# Designing a minibinder against a ThiS family protein

The starting design was an 86-residue, four-helix minibinder set against a ThiS family protein from Syntrophorhabdaceae. Every structure and outcome described here was computed, and none was measured.

Target sequence: MKIKIKTTIAIQGMPSEVALEAGTLRDLLDMLLRGSYFAKEVIDRRTGELVLDGLFQVHLNDLPYLQLPDGMETKLRDGDVVTLSPILIGGG

Starting design: SPSLEEYLEIFRRGLRIIKKLHREGRYTKEERRTLVIVLIAIGPVDPEGLKKAYDMMPDGFVSEEAIEFLEELVKKLEKEVEAKAQ

Binder helix 2 made most of the contacts. Its V36, I37, L39 and I40 lay across a largely hydrophobic patch that included target Y37, F38, L55, F56 and P86, while its R32 formed a salt bridge with target E41. Helix 1 met the target's C-terminal tail at L88 and I89, and helix 3 reached target Q12 and Y37. All substitutions below were in the binder, and each trial started from the running best.

## Trial 1: E9D, R33K, L39Q

E9 grazed target G90 and G91, R33 lay along target G54 and L55 and hydrogen-bonded to the target's D53 backbone, and L39 rested on target Y37. On this prediction, the substitutions would make binding weaker, so they were dropped. K33 kept only target L55, and Q39 kept a backbone hydrogen bond but lost the packing. Lysine's shorter reach and glutamine's polarity may both have mattered.

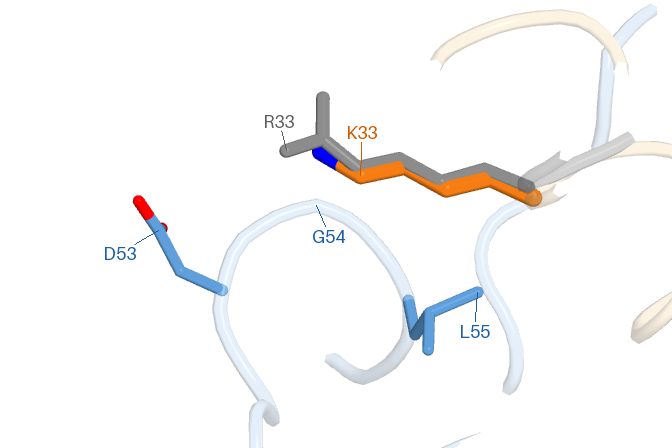
R33K near target D53, G54 and L55, with the old side chain gray, the new one orange and target residues blue. In every panel, a dashed line is a polar contact in that particular model; some don't hold up in repeat predictions, and the text doesn't count them.

## Trial 2: V36Y, G43A, Y54V

V36 touched target E41 and L55, G43's backbone hydrogen-bonded to target Q12, and Y54 both leaned on target Y37 and bonded to its backbone. With these substitutions, predicted binding came out weaker than for the running best. Y36 traded target L55 for F38, and A43 and V54 made contact without hydrogen bonds. Losing those bonds was a plausible cost.

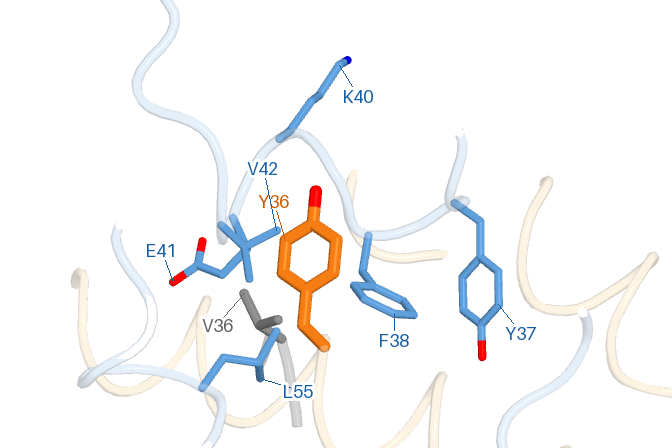
V36Y among target Y37, F38, E41 and L55.

## Trial 3: E9R, H22Y

E9 skimmed the target's terminal glycines, and H22 had no lasting contact. With both replaced, the modelled complex held about as before, and the running best stayed. Neither new residue engaged the target, which may explain why even a charge reversal was tolerated.

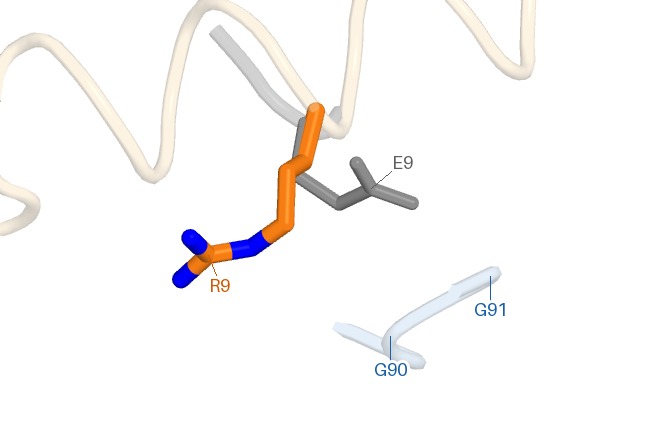
E9R near target G90 and G91.

## Trial 4: R13V, L39Y, Y54M

R13 lay against target I89 and hydrogen-bonded to its backbone, while L39 and Y54 both met target Y37. The prediction was that these substitutions would make binding weaker. V13 and M54 still reached their partners, but neither side chain could donate the former hydrogen bond, and Y39 kept only its backbone bond. These losses probably outweighed the contacts gained elsewhere.

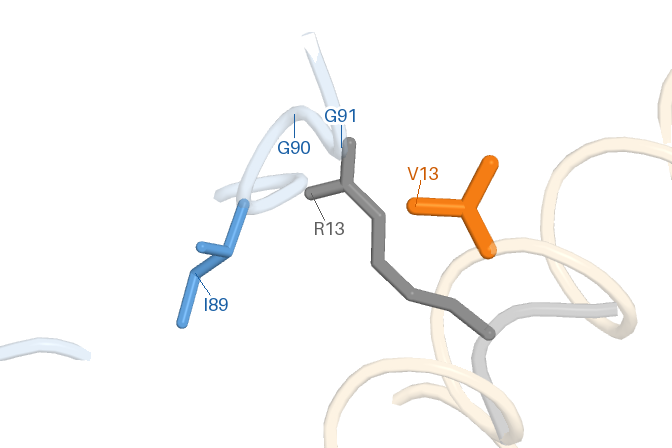
R13V beside target I89, G90 and G91.

## Trial 5: R13K, A41K

R13 held the target's tail at I89, and A41 brushed target I9. Computed binding came out far weaker than for the running best. The binder could not be placed reliably, leaving no contacts to interpret. A charged lysine beside a hydrophobic target residue may have been costly, as may the loss of arginine.

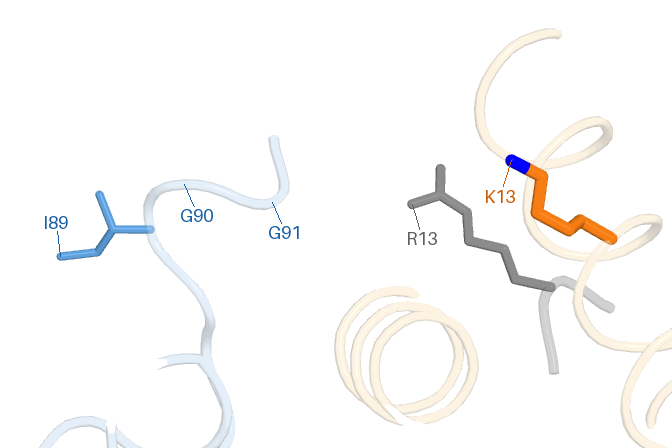
R13K near target I89, G90 and G91.

## Trial 6: A41I, P44A, P58F

A41 lightly touched target I9, P44 sat against it, and P58 just reached target E41. Owing to these substitutions, the modelled complex strengthened, and this became the running best. I41 brushed target I9 and L88, A44 settled on target A10, and F58 lay against target E41, to which Y54 gained a hydrogen bond. Added nonpolar surface may have helped, as may removing two prolines from helices, but no substitution could be credited alone.

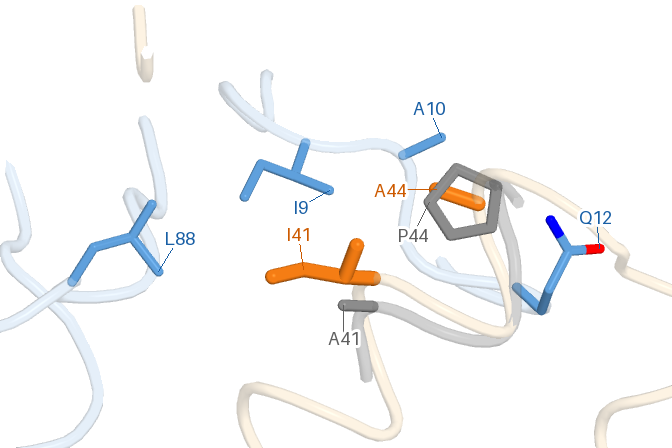
P44A and A41I beside target I9, A10, Q12 and L88.

## Trial 7: G49E, K84E

Neither G49 in helix 3 nor K84 in helix 4 made lasting contact with the target. On this prediction, the two glutamates would make binding stronger, and both were carried forward. They did not engage the target either, so contacts did not explain the gain. Glutamate favors a helix more than glycine does and might have steadied helix 3.

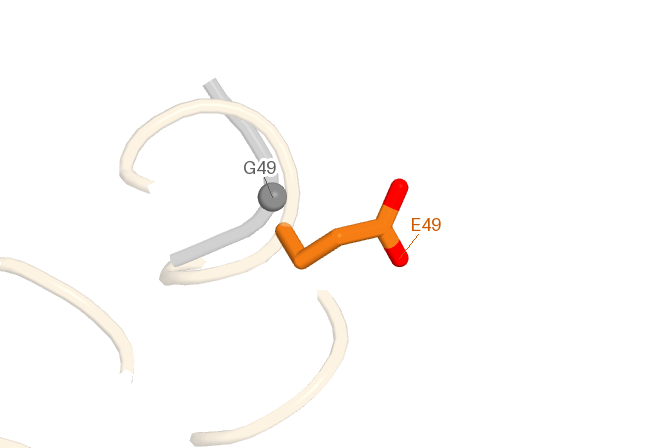
G49E, with no target residue close enough to be drawn.

## Trial 8: R32A, G43S

R32 lay against target E41 and hydrogen-bonded to its backbone, and G43 bonded to target Q12. With these substitutions, predicted binding came out weaker than for the running best. S43 preserved its backbone bond, but A32 scarcely reached target E41, and Y54 lost its bond to that glutamate. Removing a positive partner for this acidic residue was the likelier cause.

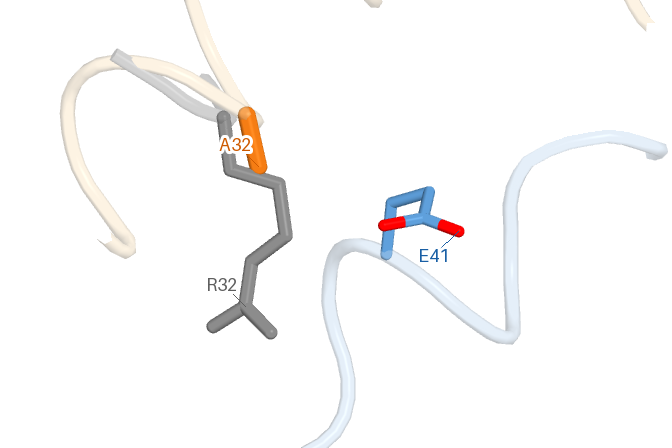
R32A next to target E41.

## Trial 9: Y7D, L39E

Y7 grazed target I9, and L39 rested on target Y37. Owing to the two substitutions, the modelled complex weakened greatly. No dependable binding arrangement emerged. Both put negative charge beside largely nonpolar target side chains, where shedding water would probably have been costly.

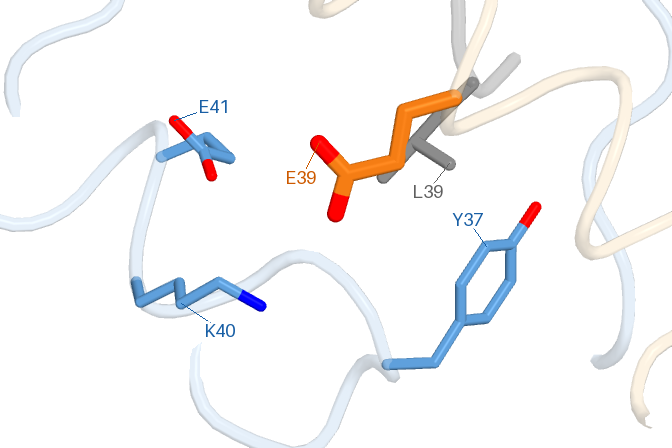
L39E near target Y37, K40 and E41.

## Trial 10: L39Y, I41A

L39 leaned on target Y37, and I41 lightly touched target I9 and L88. The prediction was that this pair would make binding far weaker. Y39 reached both target Y37 and F38, but A41 fell out of contact and V36 lost target F38. The larger ring may have disturbed the fit, or the return to alanine may have left a gap.

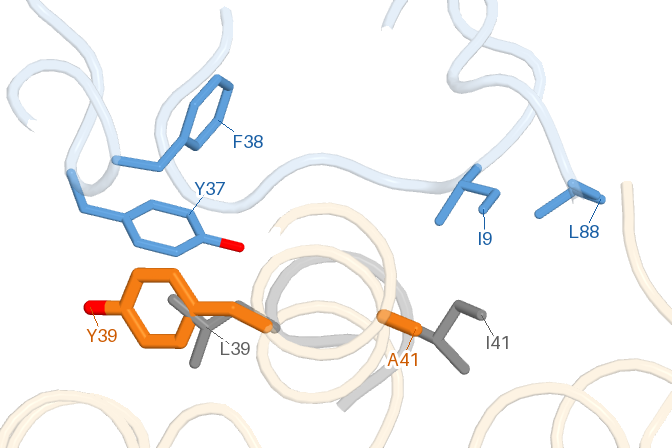
L39Y and I41A with target I9, Y37, F38 and L88.

## Trial 11: E9D, I40V, F58I

E9 had no lasting contact, I40 nestled among target I9, I11, F38 and F56, and F58 lay against target E41. Computed binding came out far weaker than for the running best. D9 stayed clear of the target, while V40 and I58 made only glancing contacts. Valine, one carbon shorter than isoleucine, probably underfilled the hydrophobic pocket, though the lost ring at 58 may also have counted.

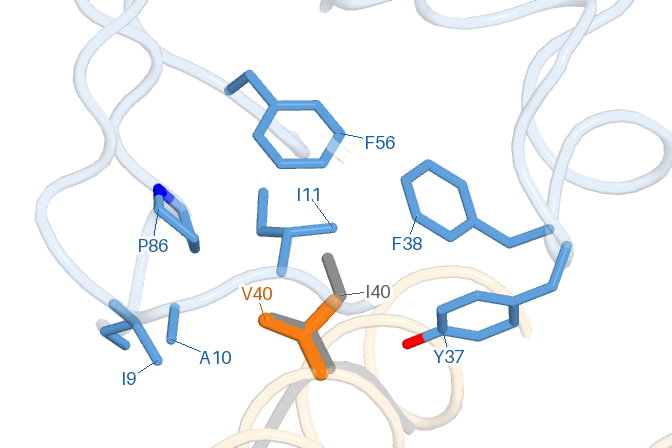
I40V among target I9, I11, F38 and F56.

## Trial 12: R33H, A44T

R33 spanned target G54 and L55 to bond with the target's D53 backbone, and A44 touched target A10. With both replaced, the modelled complex weakened. T44 gained a hydrogen bond to the target's A10 backbone, but H33 retained only target L55. Like lysine earlier, histidine seemed unable to reproduce arginine's reach.

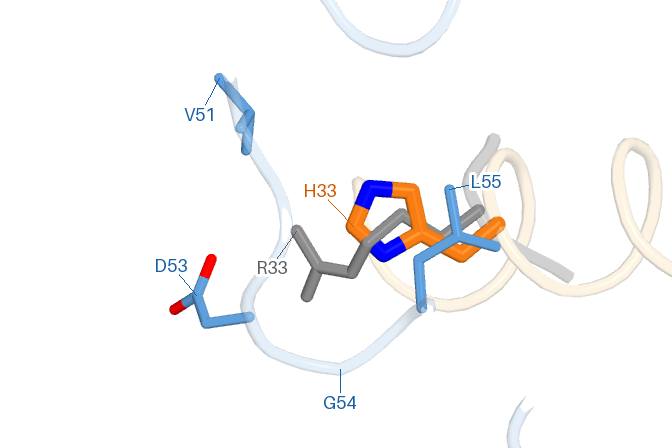
R33H near target D53, G54 and L55.

## Trial 13: P2A, I40T

P2 sat against target I9 and L88, and I40 filled the hydrophobic pocket. On this prediction, the substitutions would make binding far weaker. The binder's position was left uncertain. Threonine is both smaller and more polar than isoleucine and probably suited the pocket poorly, although P2A may have contributed.

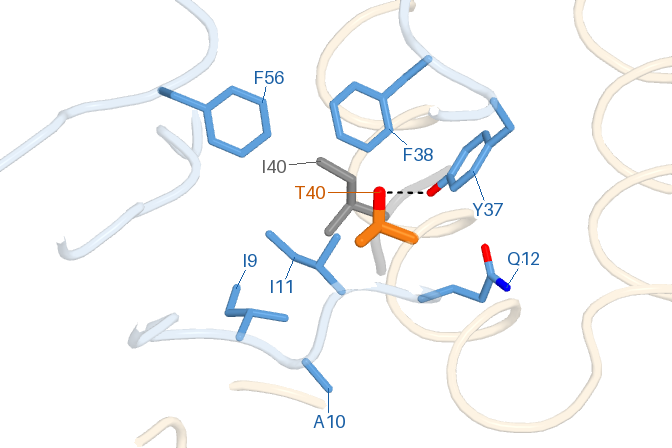
I40T among target I9, I11, F38 and F56.

## Trial 14: I40H, A44E

I40 occupied the same pocket, and A44, one helical turn along, met target A10. With these substitutions, predicted binding came out far weaker than for the running best. No trustworthy placement was found. A polar ring and a carboxylate were likely poor matches for this nonpolar surface.

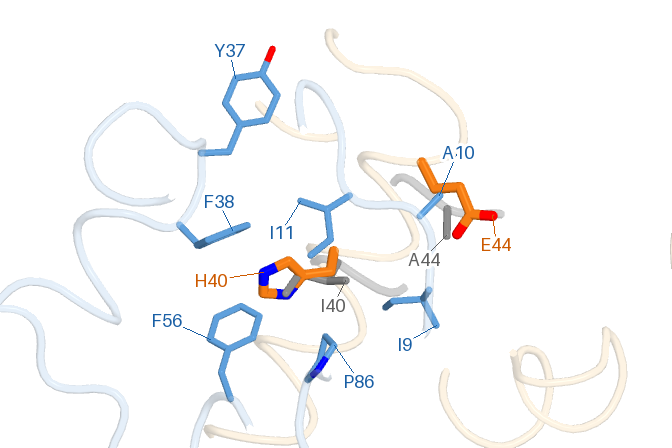
I40H and A44E near target I9, A10, I11, F38 and F56.

## Trial 15: R13Q, F58R

R13 hydrogen-bonded to the target's I89 backbone, and F58 rested on target E41. Owing to these substitutions, the modelled complex weakened sharply. Q13 only skimmed target I89 and G90, and R58 did not engage target E41 despite its opposite charge. Y54 and R33 also lost their bonds to target E41 and D53, respectively, suggesting a wider loosening.

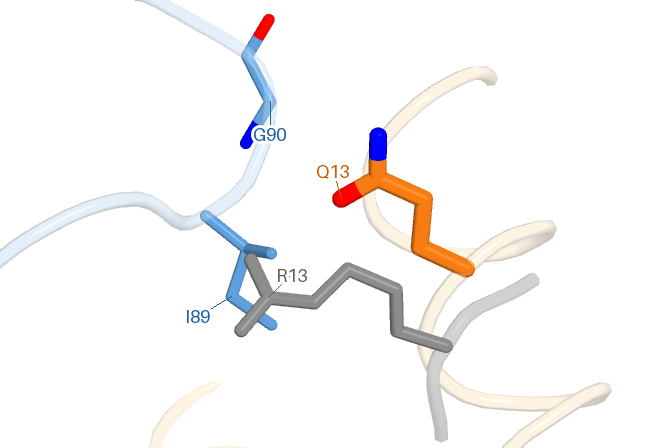
R13Q beside target I89 and G90.

## Trial 16: I10V, L70M

I10 lay against target L88, while L70 in helix 4 had no lasting contact. The prediction was that these substitutions would make binding stronger, and this became the running best. V10 still met target L88, and M70 stayed off the interface. V36 regained contact with target E41 as Y54 lost some, but these shifts offered no clear explanation.

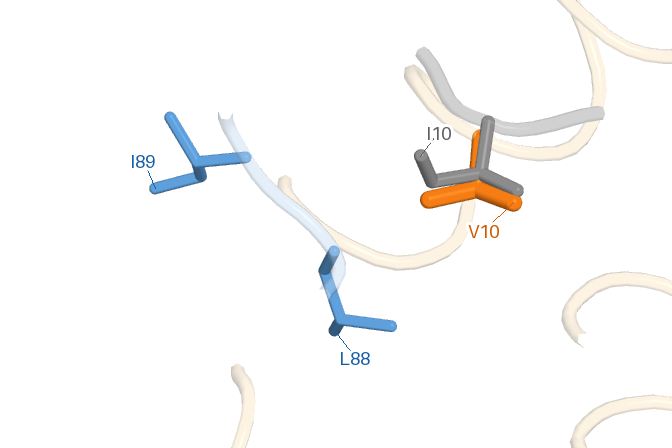
I10V beside target L88 and I89.

## Trial 17: E30R, K51E

E30 touched the target's last residue, G92, and K51 made no lasting contact. With both charges reversed, computed binding came out about equal to the running best, and neither substitution was kept. R30 still touched target G92, and E51 remained clear of the target, suggesting that these peripheral charges mattered little.

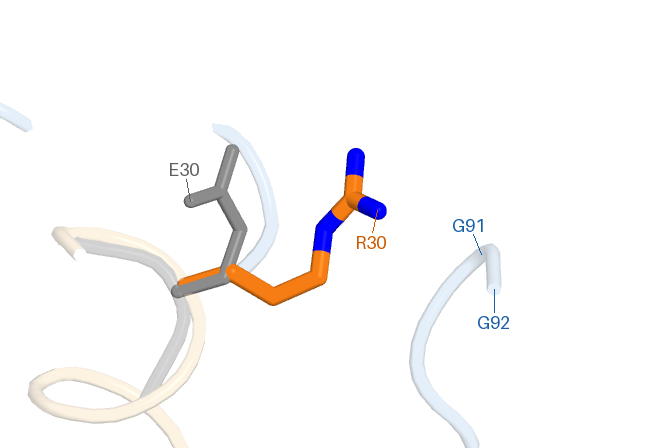
E30R near target G91 and G92.

## Trial 18: V36F, A44V

V36 sat among target F38, E41 and L55, and A44 touched target A10. Owing to these substitutions, the modelled complex weakened greatly. F36 additionally reached target F56 and V44 kept target A10, but Y7 and V10 in helix 1 both lost target L88. Extra bulk on helix 2 may have shifted the binder away from the target's tail.

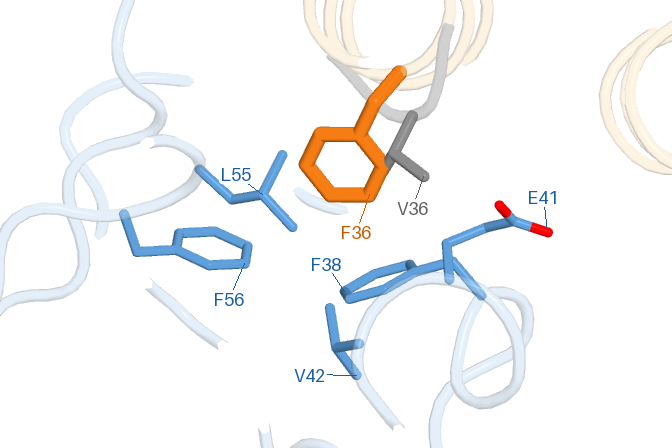
V36F among target F38, E41, L55 and F56.

## The final design

The overall best came from trial 16 and carried I10V, A41I, P44A, G49E, P58F, L70M and K84E. Its interface was modelled with confidence, and its predicted binding was far stronger than that of the starting design.

Final sequence: SPSLEEYLEVFRRGLRIIKKLHREGRYTKEERRTLVIVLIIIGAVDPEELKKAYDMMFDGFVSEEAIEFMEELVKKLEKEVEAEAQ

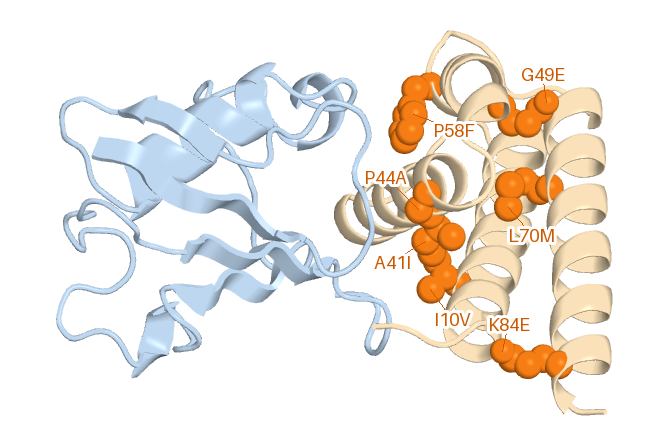
The final complex, with the target pale blue, the binder pale orange and side chains that differ from the start as orange spheres.

## What the target wants from a binder

Substitutions always came in groups, so the preferences at single positions were inferred. The predictions favored a closely fitted hydrophobic face on binder helix 2. At its center was I40, among target I9, I11, F38, F56 and P86, with V36 and I37 against target L55 and L39 against target Y37. They also favored isoleucine at binder position 41 and small residues at 43 and 44, beside target Q12 and A10.

Around this core, the predictions favored binder arginines at 13 and 33, within reach of the target's backbone, and at 32, paired with target E41. Binder Y54 and F58 supplied aromatic contacts near target Y37 and E41, while P2, Y7 and V10 covered target L88.

The predictions disfavored designs with smaller or polar residues at binder position 40, aromatic rings at 36 or 39, polar residues at 39, or charge at 7, 41 or 44. Charge reversals at binder positions 9, 30 and 51 were tolerated. An added contact or hydrogen bond did not ensure better predicted binding when other contacts slipped.